# Changes to an antibody Fv against a chytrid ADF-H domain

The target is an ADF-H domain-containing protein from Chytridiomycetes.

Target sequence: MANNTCDIDNGVLESFKKFRFRKAKSNAALVLKIDPKQLMIVEDETHENVTIDDLASELPDTSPRYIVLSYENKHDDGRVSYPLVGLFYCPDGSSDQSRMLYASAKSYVFQKADISGKIYDLNEAEELTDSWLAERLKGSSTRP

Starting Fv, numbered sequentially along each chain: VH: QITLKESGPTLVKPTQTLTLTCTVSGFSRRGSRIHWIRQPPGKALEWLGVIRSNGKKNYNAAFMSRLTITKDNSKNQVVLTMNNMDPVDTATYYCARSQGGERYFDYWGQGTLVTVSS VL: DIQMTQSPSSLSASVGDRVTITCKASQDIIWELAWYQQKPGKAPKLLIYDAYTLATGVPDRFSGSGYGTDFTFTISSLQPEDIATYFCQQSYSFPLTFGQGTKLEIK

Predicted starting complex, target first:
Amino acid sequence: MANNTCDIDNGVLESFKKFRFRKAKSNAALVLKIDPKQLMIVEDETHENVTIDDLASELPDTSPRYIVLSYENKHDDGRVSYPLVGLFYCPDGSSDQSRMLYASAKSYVFQKADISGKIYDLNEAEELTDSWLAERLKGSSTRP
Amino acid sequence: QITLKESGPTLVKPTQTLTLTCTVSGFSRRGSRIHWIRQPPGKALEWLGVIRSNGKKNYNAAFMSRLTITKDNSKNQVVLTMNNMDPVDTATYYCARSQGGERYFDYWGQGTLVTVSS
Amino acid sequence: DIQMTQSPSSLSASVGDRVTITCKASQDIIWELAWYQQKPGKAPKLLIYDAYTLATGVPDRFSGSGYGTDFTFTISSLQPEDIATYFCQQSYSFPLTFGQGTKLEIK
Repeated sequence: MANNTCDIDNGVLESFKKFRFRKAKSNAALVLKIDPKQLMIVEDETHENVTIDDLASELPDTSPRYIVLSYENKHDDGRVSYPLVGLFYCPDGSSDQSRMLYASAKSYVFQKADISGKIYDLNEAEELTDSWLAERLKGSSTRP
Repeated sequence: QITLKESGPTLVKPTQTLTLTCTVSGFSRRGSRIHWIRQPPGKALEWLGVIRSNGKKNYNAAFMSRLTITKDNSKNQVVLTMNNMDPVDTATYYCARSQGGERYFDYWGQGTLVTVSS
Repeated sequence: DIQMTQSPSSLSASVGDRVTITCKASQDIIWELAWYQQKPGKAPKLLIYDAYTLATGVPDRFSGSGYGTDFTFTISSLQPEDIATYFCQQSYSFPLTFGQGTKLEIK
């Protein structure tokens, strides 16, 4: 089995289940952070009924985050879907140690959230837009 | 860098409505949450509430029934309105900034003393 | 609401002394605690966030530690300009709450 750099708080594991089985027809985001002393992934905040612009405005400059996003994806043909998307937010203002720590646990976090193909990196909160997400979701990736 | 300055009346009579304005100036790369915090003379700071960059608000339940925080988009201003003032509301009122995603205050206004008396 | 209990309420120390102030939360707040300095007639100034991270421009004689409910703020070698009131603030959940403060004086 894979070695884990960090453990995941039980409350976060329960939140992963809630997001996976979510039925609401709107964006929702689970924002996660690492306790660097305990090496534990904990919830930072859950956003319900959130626009992508509002989510971006709530990301800090100084430390990374993992985001599990239930995204309202409006396709060109008028279909609407609600994929789970993993976002690895790693801003330039983060310390090298923090960036390395978050990078080391990235695969494990999204594996436990049951997200394998829709994992995207962000280095600036301003990159996080509906157009940016729509572009990534059209050109699906086999690996981060 | 960002600066904050509180403005408004310094004397209010009991039962009147207090209106304070926080003027935000300077540059911030990211969205800011603007909080109102007060300090009664000789007492601990009390958090009153916050408004986020998107206008979403959280209020301290102890003040919620008479407290409103709004944005004035045209002037980079955040406005505190507190109804039915009482002498126990005498305090220095601060606005303070937290970065989006954080709940600690890296920038504070200078504060304004509001006295509530007849 | 999370109550923050700070001790001592006042403290006298000499220049060069090591100063320690404690803060206790009424429930687990993980590392989400900040420390502020407030000089008479001035607004508070952020010194430490996330229990142990120095804010930009803060001298390294200031430090913090703790996790869960018990937190400690330390000045390793007291300077004359450190005369102020110091207080903690939990940054874990709304409503945000503050300790009563510790007034620090030089002997």

All structures here are computed rather than measured, so read every effect on binding as a prediction.

## 1. VH G101D and VL Y52N

Our model suggests that VH G101D with VL Y52N greatly hinders recognition of the target. In the starting design, VH Gly101 in CDR-H3 makes a backbone-to-backbone hydrogen bond with target Glu58, while VL Tyr52 in CDR-L2 only grazes target Pro36 and Lys37. The mutant cannot be placed reliably on the target. An aspartate so near Glu58 may be both crowded and repelled, though the two changes are not separated. The starting design remains the running best.

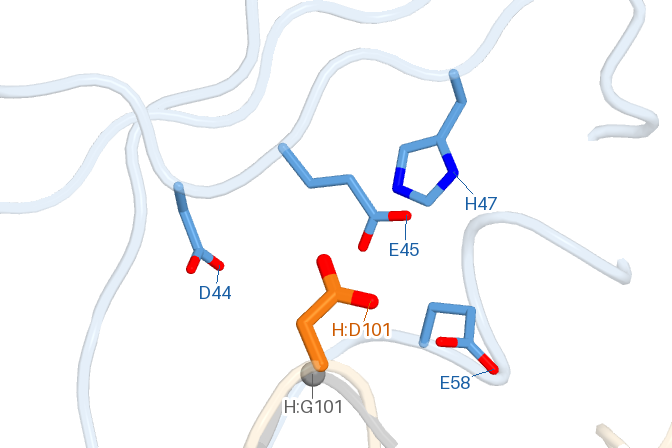
VH G101D laid onto the earlier pose near target Asp44, Glu45, His47 and Glu58, with the old side chain gray, the new one orange and target residues blue. Only one of the repeated predictions is pictured each time, with dashes for its possible hydrogen bonds; the description keeps to bonds found in a majority of the models.

## 2. VH G31R

If VH G31R is applied, predicted binding goes up sharply. VH Gly31 in CDR-H1 only brushes target Ser57. The arginine forms a salt bridge with target Asp61, hydrogen-bonds to the backbone of Ala56 and Leu59, and rests against Ser57 and Ala125. VH Gln99 also gains a bond to the target's Leu59 backbone. Arginine probably suits this site because its long side chain delivers a positive charge and several hydrogen-bond donors together. This mutant becomes the running best.

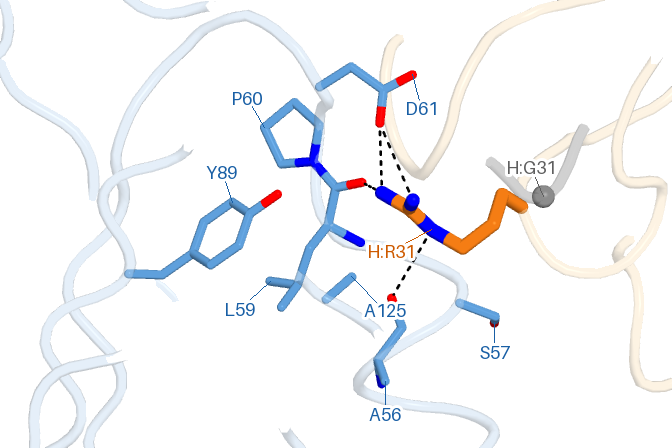
VH G31R with target Ala56, Ser57, Leu59, Asp61 and Ala125.

## 3. VH R52F and VL Y52R

Note: VH R52F with VL Y52R is expected to weaken the complex severely. VH Arg52 in CDR-H2 forms salt bridges with target Glu45 and Glu58, and VL Tyr52 lies against target Lys37. No dependable pose emerges for the mutant. A rigid ring among carboxylates could be responsible, as could a new positive charge beside a lysine. Neither change is kept.

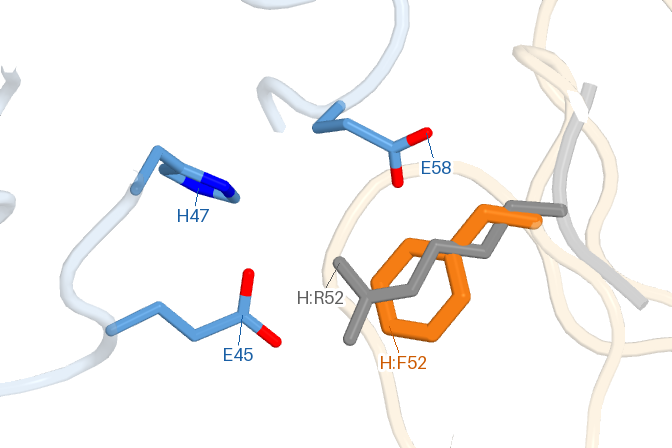
VH R52F with target Glu45, His47 and Glu58.

## 4. VH S53T

Our model suggests that VH S53T strongly hinders recognition. VH Ser53 in CDR-H2 hydrogen-bonds to target Ser57, whereas threonine holds no lasting contact. Threonine still has a hydroxyl, so the likelier problem is that its extra methyl group does not fit. The running best stands.

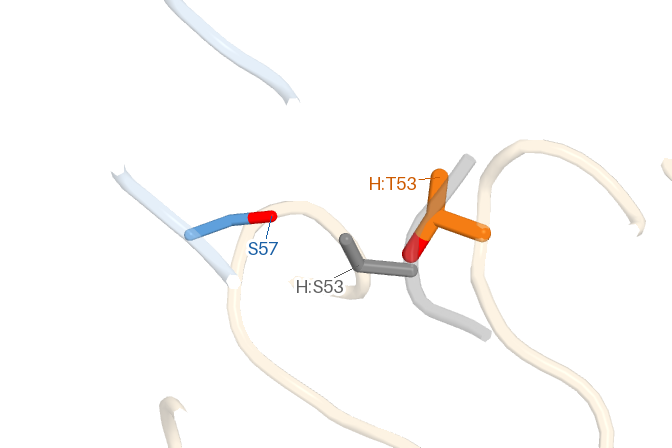
VH S53T with target Ser57.

## 5. VH R31Q and VH R33D

If VH R31Q and VH R33D are applied, predicted binding drops steeply. These CDR-H1 changes remove the charges that pair VH Arg31 with target Asp61 and VH Arg33 with target Glu45 and Glu58, and the mutant has no reliable binding mode. Neutralizing one arginine and reversing the other plausibly spoils the match to this acidic surface, although their shares are unknown. Both arginines stay.

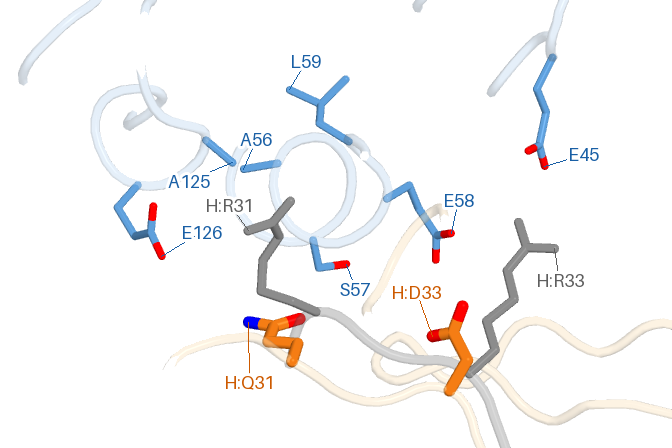
VH R31Q and VH R33D with target Glu45, Ala56, Ser57, Glu58, Leu59, Ala125 and Glu126.

## 6. VH R30K and VL I30R

Note: VH R30K with VL I30R is expected to strengthen the complex. In the running best, VH Arg30 in CDR-H1 pairs with target Asp53, but the lysine has no stable partner. In CDR-L1, VL Ile30 makes no lasting contact, while the arginine reaches target Val42 despite nearing the like charge of Lys33.

Elsewhere, VH Arg52 settles against target Glu58, and VH Gly101 trades its backbone-to-backbone bond for other hydrogen bonds from its backbone to target Glu58 and Arg65. VH Gln99 loses its bond to target Leu59, and VL Trp31 leaves target Ile34. The direct contacts do not clearly explain the gain, which may come from this wider adjustment. Both changes enter the running best.

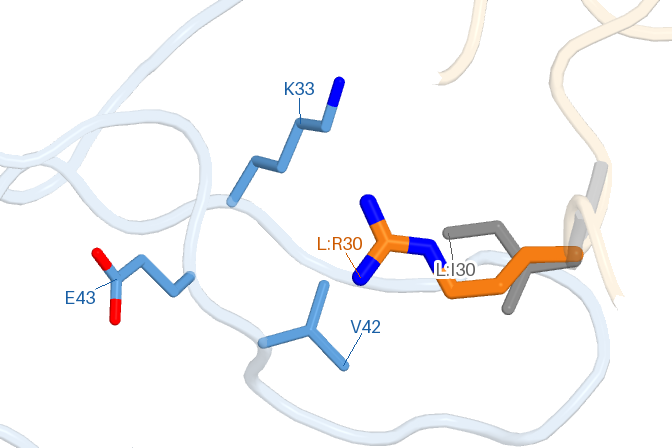
VL I30R with target Lys33, Val42 and Glu43.

## 7. VH R52L

Our model suggests that VH R52L has little effect on recognition. Leucine gives up the salt bridges to target Glu45 and Glu58 and only skims the latter. New contacts may compensate: VH Arg103 pairs with target Glu45, VH Gln99 gains a hydrogen bond to target Asp61, and VL Arg30 bonds to the backbone of target Glu43. The charge at VH position 52 thus appears dispensable here, but with no gain, the running best keeps arginine.

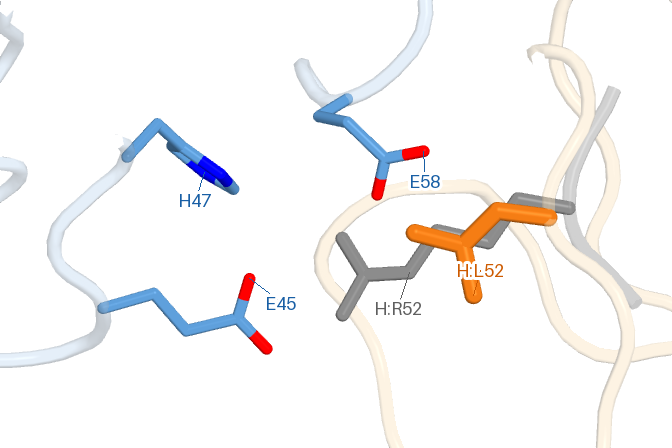
VH R52L with target Glu45, His47 and Glu58.

## 8. VH Q99K and VL Y52L

If VH Q99K and VL Y52L are applied, computed binding falls sharply. In CDR-H3, VH Gln99 hydrogen-bonds to the backbone of target Asp61, and lysine forms a salt bridge with that residue instead. VL Leu52 loses the tyrosine's contact with target Lys37. VH Gly101 reverts to its earlier backbone-to-backbone bond with target Glu58 and releases Arg65, while VH Ser53 loses target Ser57. The new salt bridge apparently cannot offset these losses, and both changes are dropped.

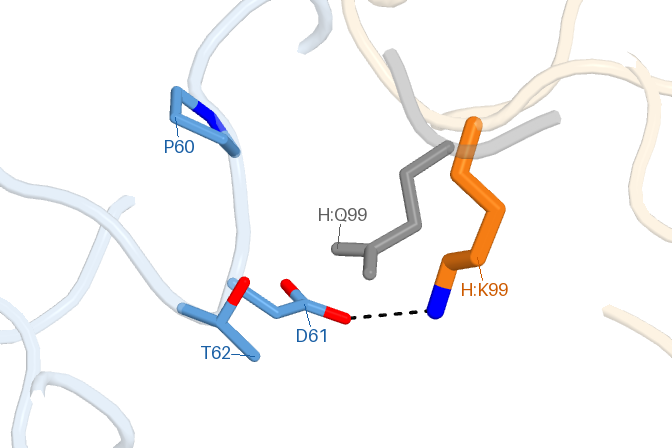
VH Q99K with target Pro60, Asp61 and Thr62.

## 9. VH N54I, VH G100A and VH R103K

Note: VH N54I, G100A and R103K together are expected to weaken the complex. VH Ile54 in CDR-H2 still touches target Asp54 but cannot make the asparagine's hydrogen bond. In CDR-H3, VH Ala100 presses on target Glu58, where glycine only skims residues 57 to 60. VH Lys103 loses the arginine's salt bridge to target Asp44, along with its unfavorable closeness to Lys33.

VH Arg52, Gly101 and Glu102 also lose contacts with target Glu58 or Pro60. The added methyl may displace the loop, but no change is isolated. The running best is unchanged.

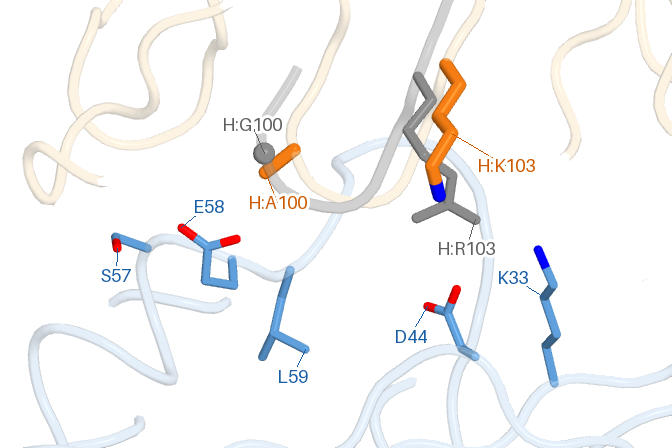
VH G100A and VH R103K with target Lys33, Asp44, Ser57, Glu58 and Leu59.

## 10. VH N54M and VH K56V

Our model suggests that VH N54M with VH K56V leaves recognition about the same. Methionine stays against target Asp54 without the hydrogen bond, and VH position 56 exchanges a glancing contact with target Glu45 for one with Asp54. VH Gly101 adds a backbone-to-backbone bond with target Glu58. This part of CDR-H2 seems tolerant, but neither change is carried forward.

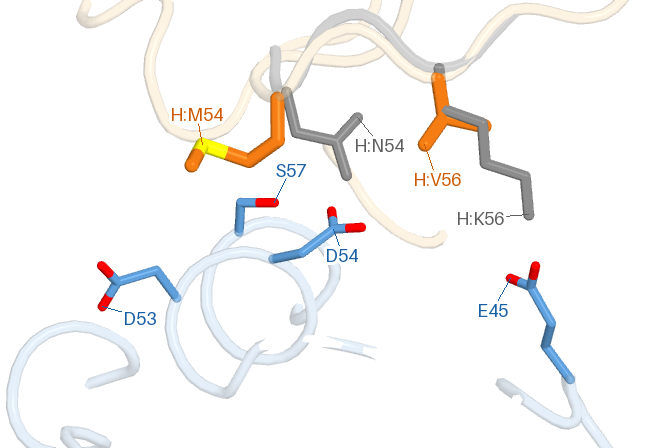
VH N54M and VH K56V with target Glu45, Asp53, Asp54 and Ser57.

## 11. VH R52N, VH G101R and VL R30F

If VH R52N, VH G101R and VL R30F are applied, predicted binding goes far down. The original residues engage target Glu45 and Glu58 (VH Arg52), Glu58 and Arg65 (VH Gly101), and Val42 (VL Arg30). Without a trustworthy pose for the mutant, the cause is uncertain. One possibility is that a large side chain at VH position 101 disturbs the loop's close approach, even with acidic partners nearby. All three changes are discarded.

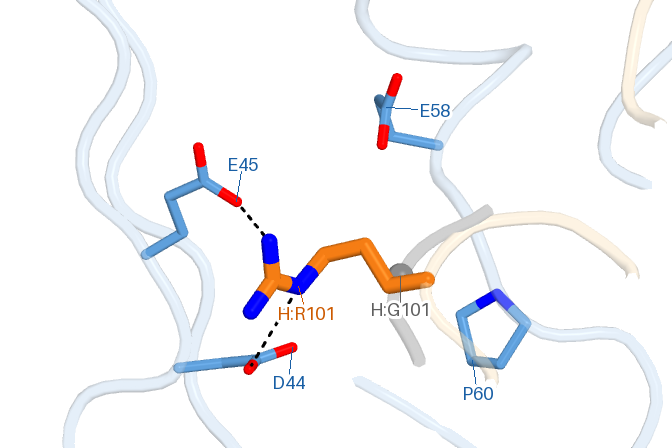
VH G101R with target Asp44, Glu45, Glu58 and Pro60.

## 12. VH S53A, VH R103K and VL Y52F

Note: VH S53A, VH R103K and VL Y52F together are expected to strengthen the complex. VL Phe52 keeps the ring's contact with target Lys37 and adds Pro36, a natural partner for a nonpolar ring. VH Ala53 gives up the hydrogen bond to target Ser57, and VH Lys103 again leaves both target Asp44 and Lys33. VH Gln99 gains a hydrogen bond to target Thr62.

No single change can take the credit. Still, tolerance of alanine but not threonine suggests that size matters more than the hydroxyl at VH position 53. This mutant becomes the running best.

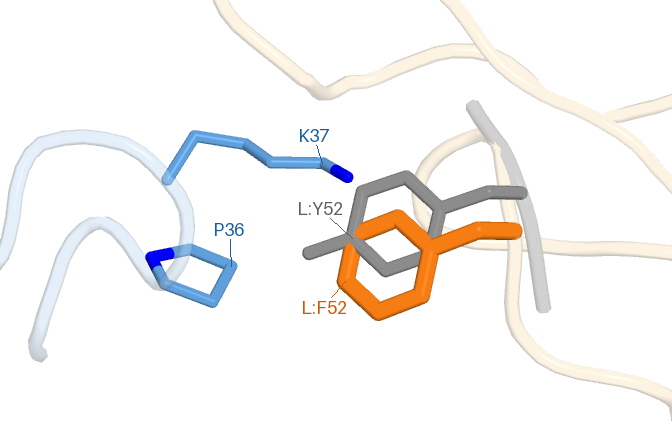
VL Y52F with target Pro36 and Lys37.

## 13. VH G101Y

Our model suggests that VH G101Y hinders recognition. Glycine bonds through its backbone to target Glu58 and Arg65. Tyrosine lies against target Val31, Asp44, Glu45, His47 and Glu58, and hydrogen-bonds to His47 and the Glu58 backbone. However, the Arg65 bond disappears, VH Arg52 loses target Glu58, and VH Gln99 shifts from target Thr62 toward Asp61. Burying carboxylates under a ring and rearranging its neighbors may cost more than the new contacts return. Glycine stays.

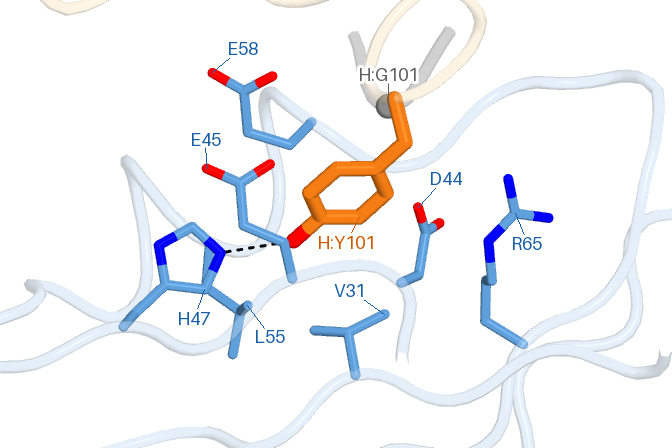
VH G101Y with target Val31, Asp44, Glu45, His47, Glu58 and Arg65.

## 14. VH G100N

If VH G100N is applied, predicted binding goes down. Where glycine makes only light contact, asparagine sits against target Ser57 and Glu58 and bonds to the Ser57 backbone. VH Asn54 gains a bond to target Glu58, but VH Arg33 loses its salt bridge to target Glu45, VH Arg31 leaves target Ala125, and VH Gln99 leaves target Pro60. As with alanine, a side chain here may push neighboring contacts apart. The change is not kept.

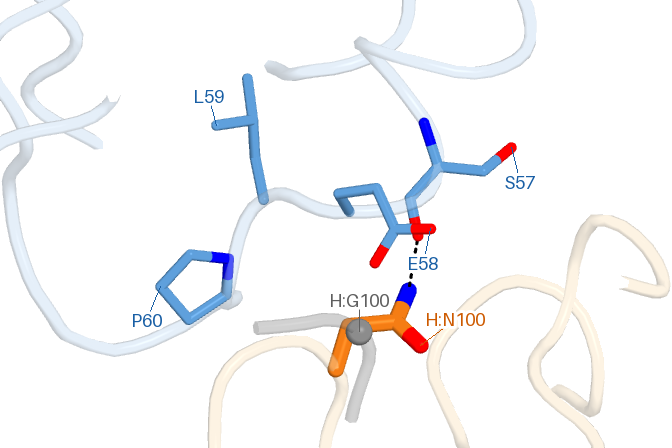
VH G100N with target Ser57, Glu58, Leu59 and Pro60.

## 15. VH R52K and VH Q99K

Note: VH R52K with VH Q99K is expected to weaken the complex greatly. VH Lys52 keeps the charge yet loses the salt bridges to target Glu45 and Glu58. VH Lys99 pairs with target Asp61 but gives up the glutamine's contacts with Pro60, Thr62 and the Asp61 backbone. VH Gly101 and Glu102 both release target Arg65. Because leucine is tolerated at VH position 52 and both Q99K mutants fare poorly, VH Lys99 is the likelier cause, though it is never tested alone. The running best stands.

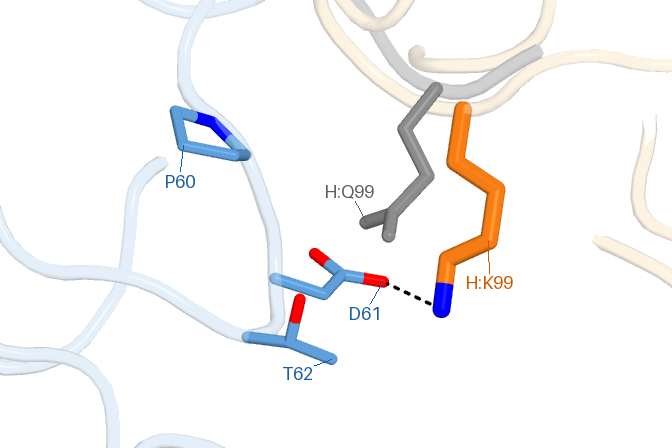
VH Q99K with target Pro60, Asp61 and Thr62.

## The final design and what the target wants

Mutant 12 is the overall best, with predicted binding far better than the start and a confidently modeled interface. It carries VH R30K, G31R, S53A and R103K, plus VL I30R and Y52F.

Final Fv: VH: QITLKESGPTLVKPTQTLTLTCTVSGFSRKRSRIHWIRQPPGKALEWLGVIRANGKKNYNAAFMSRLTITKDNSKNQVVLTMNNMDPVDTATYYCARSQGGEKYFDYWGQGTLVTVSS VL: DIQMTQSPSSLSASVGDRVTITCKASQDIRWELAWYQQKPGKAPKLLIYDAFTLATGVPDRFSGSGYGTDFTFTISSLQPEDIATYFCQQSYSFPLTFGQGTKLEIK

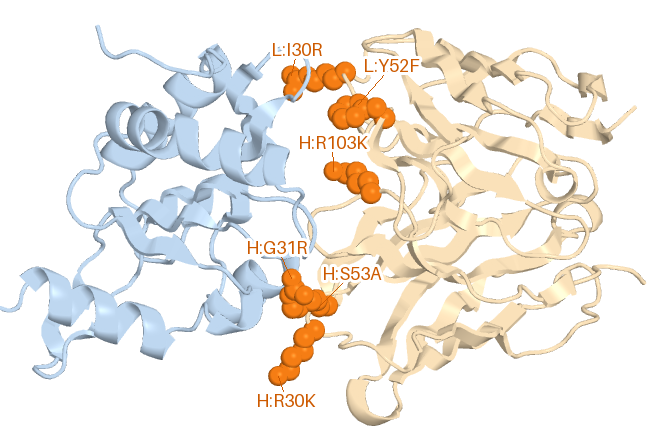
The whole final complex, with the target pale blue, the binder pale orange and side chains that differ from the start as orange spheres.

The predictions favor arginines facing the target's acidic surface. VH Arg31, the only change shown to help on its own, engages target Asp61 and the Leu59 backbone. VH Arg33 and Arg52 pair with target Glu45 and Glu58, although leucine can replace VH Arg52.

In CDR-H3, they favor a close backbone fit: VH Gln99 along target residues 60 to 62, glycines at VH positions 100 and 101, and VH Glu102 opposite target Arg65. VH position 53 does best when small, while VH positions 54 and 56 appear more permissive. The aromatic rings of VL Trp31, Phe52 and Tyr67 cover the target from Lys33 to Gln38, and VL Glu32 pairs with target Lys33.

The predictions argue against side chains at VH positions 100 and 101 and threonine at VH position 53. On the evidence of combined changes, they also disfavor lysine at VH position 99 and replacing VH Arg31 and Arg33 with neutral and acidic residues. An added contact tends not to pay when it displaces those already around target Glu58 and Arg65.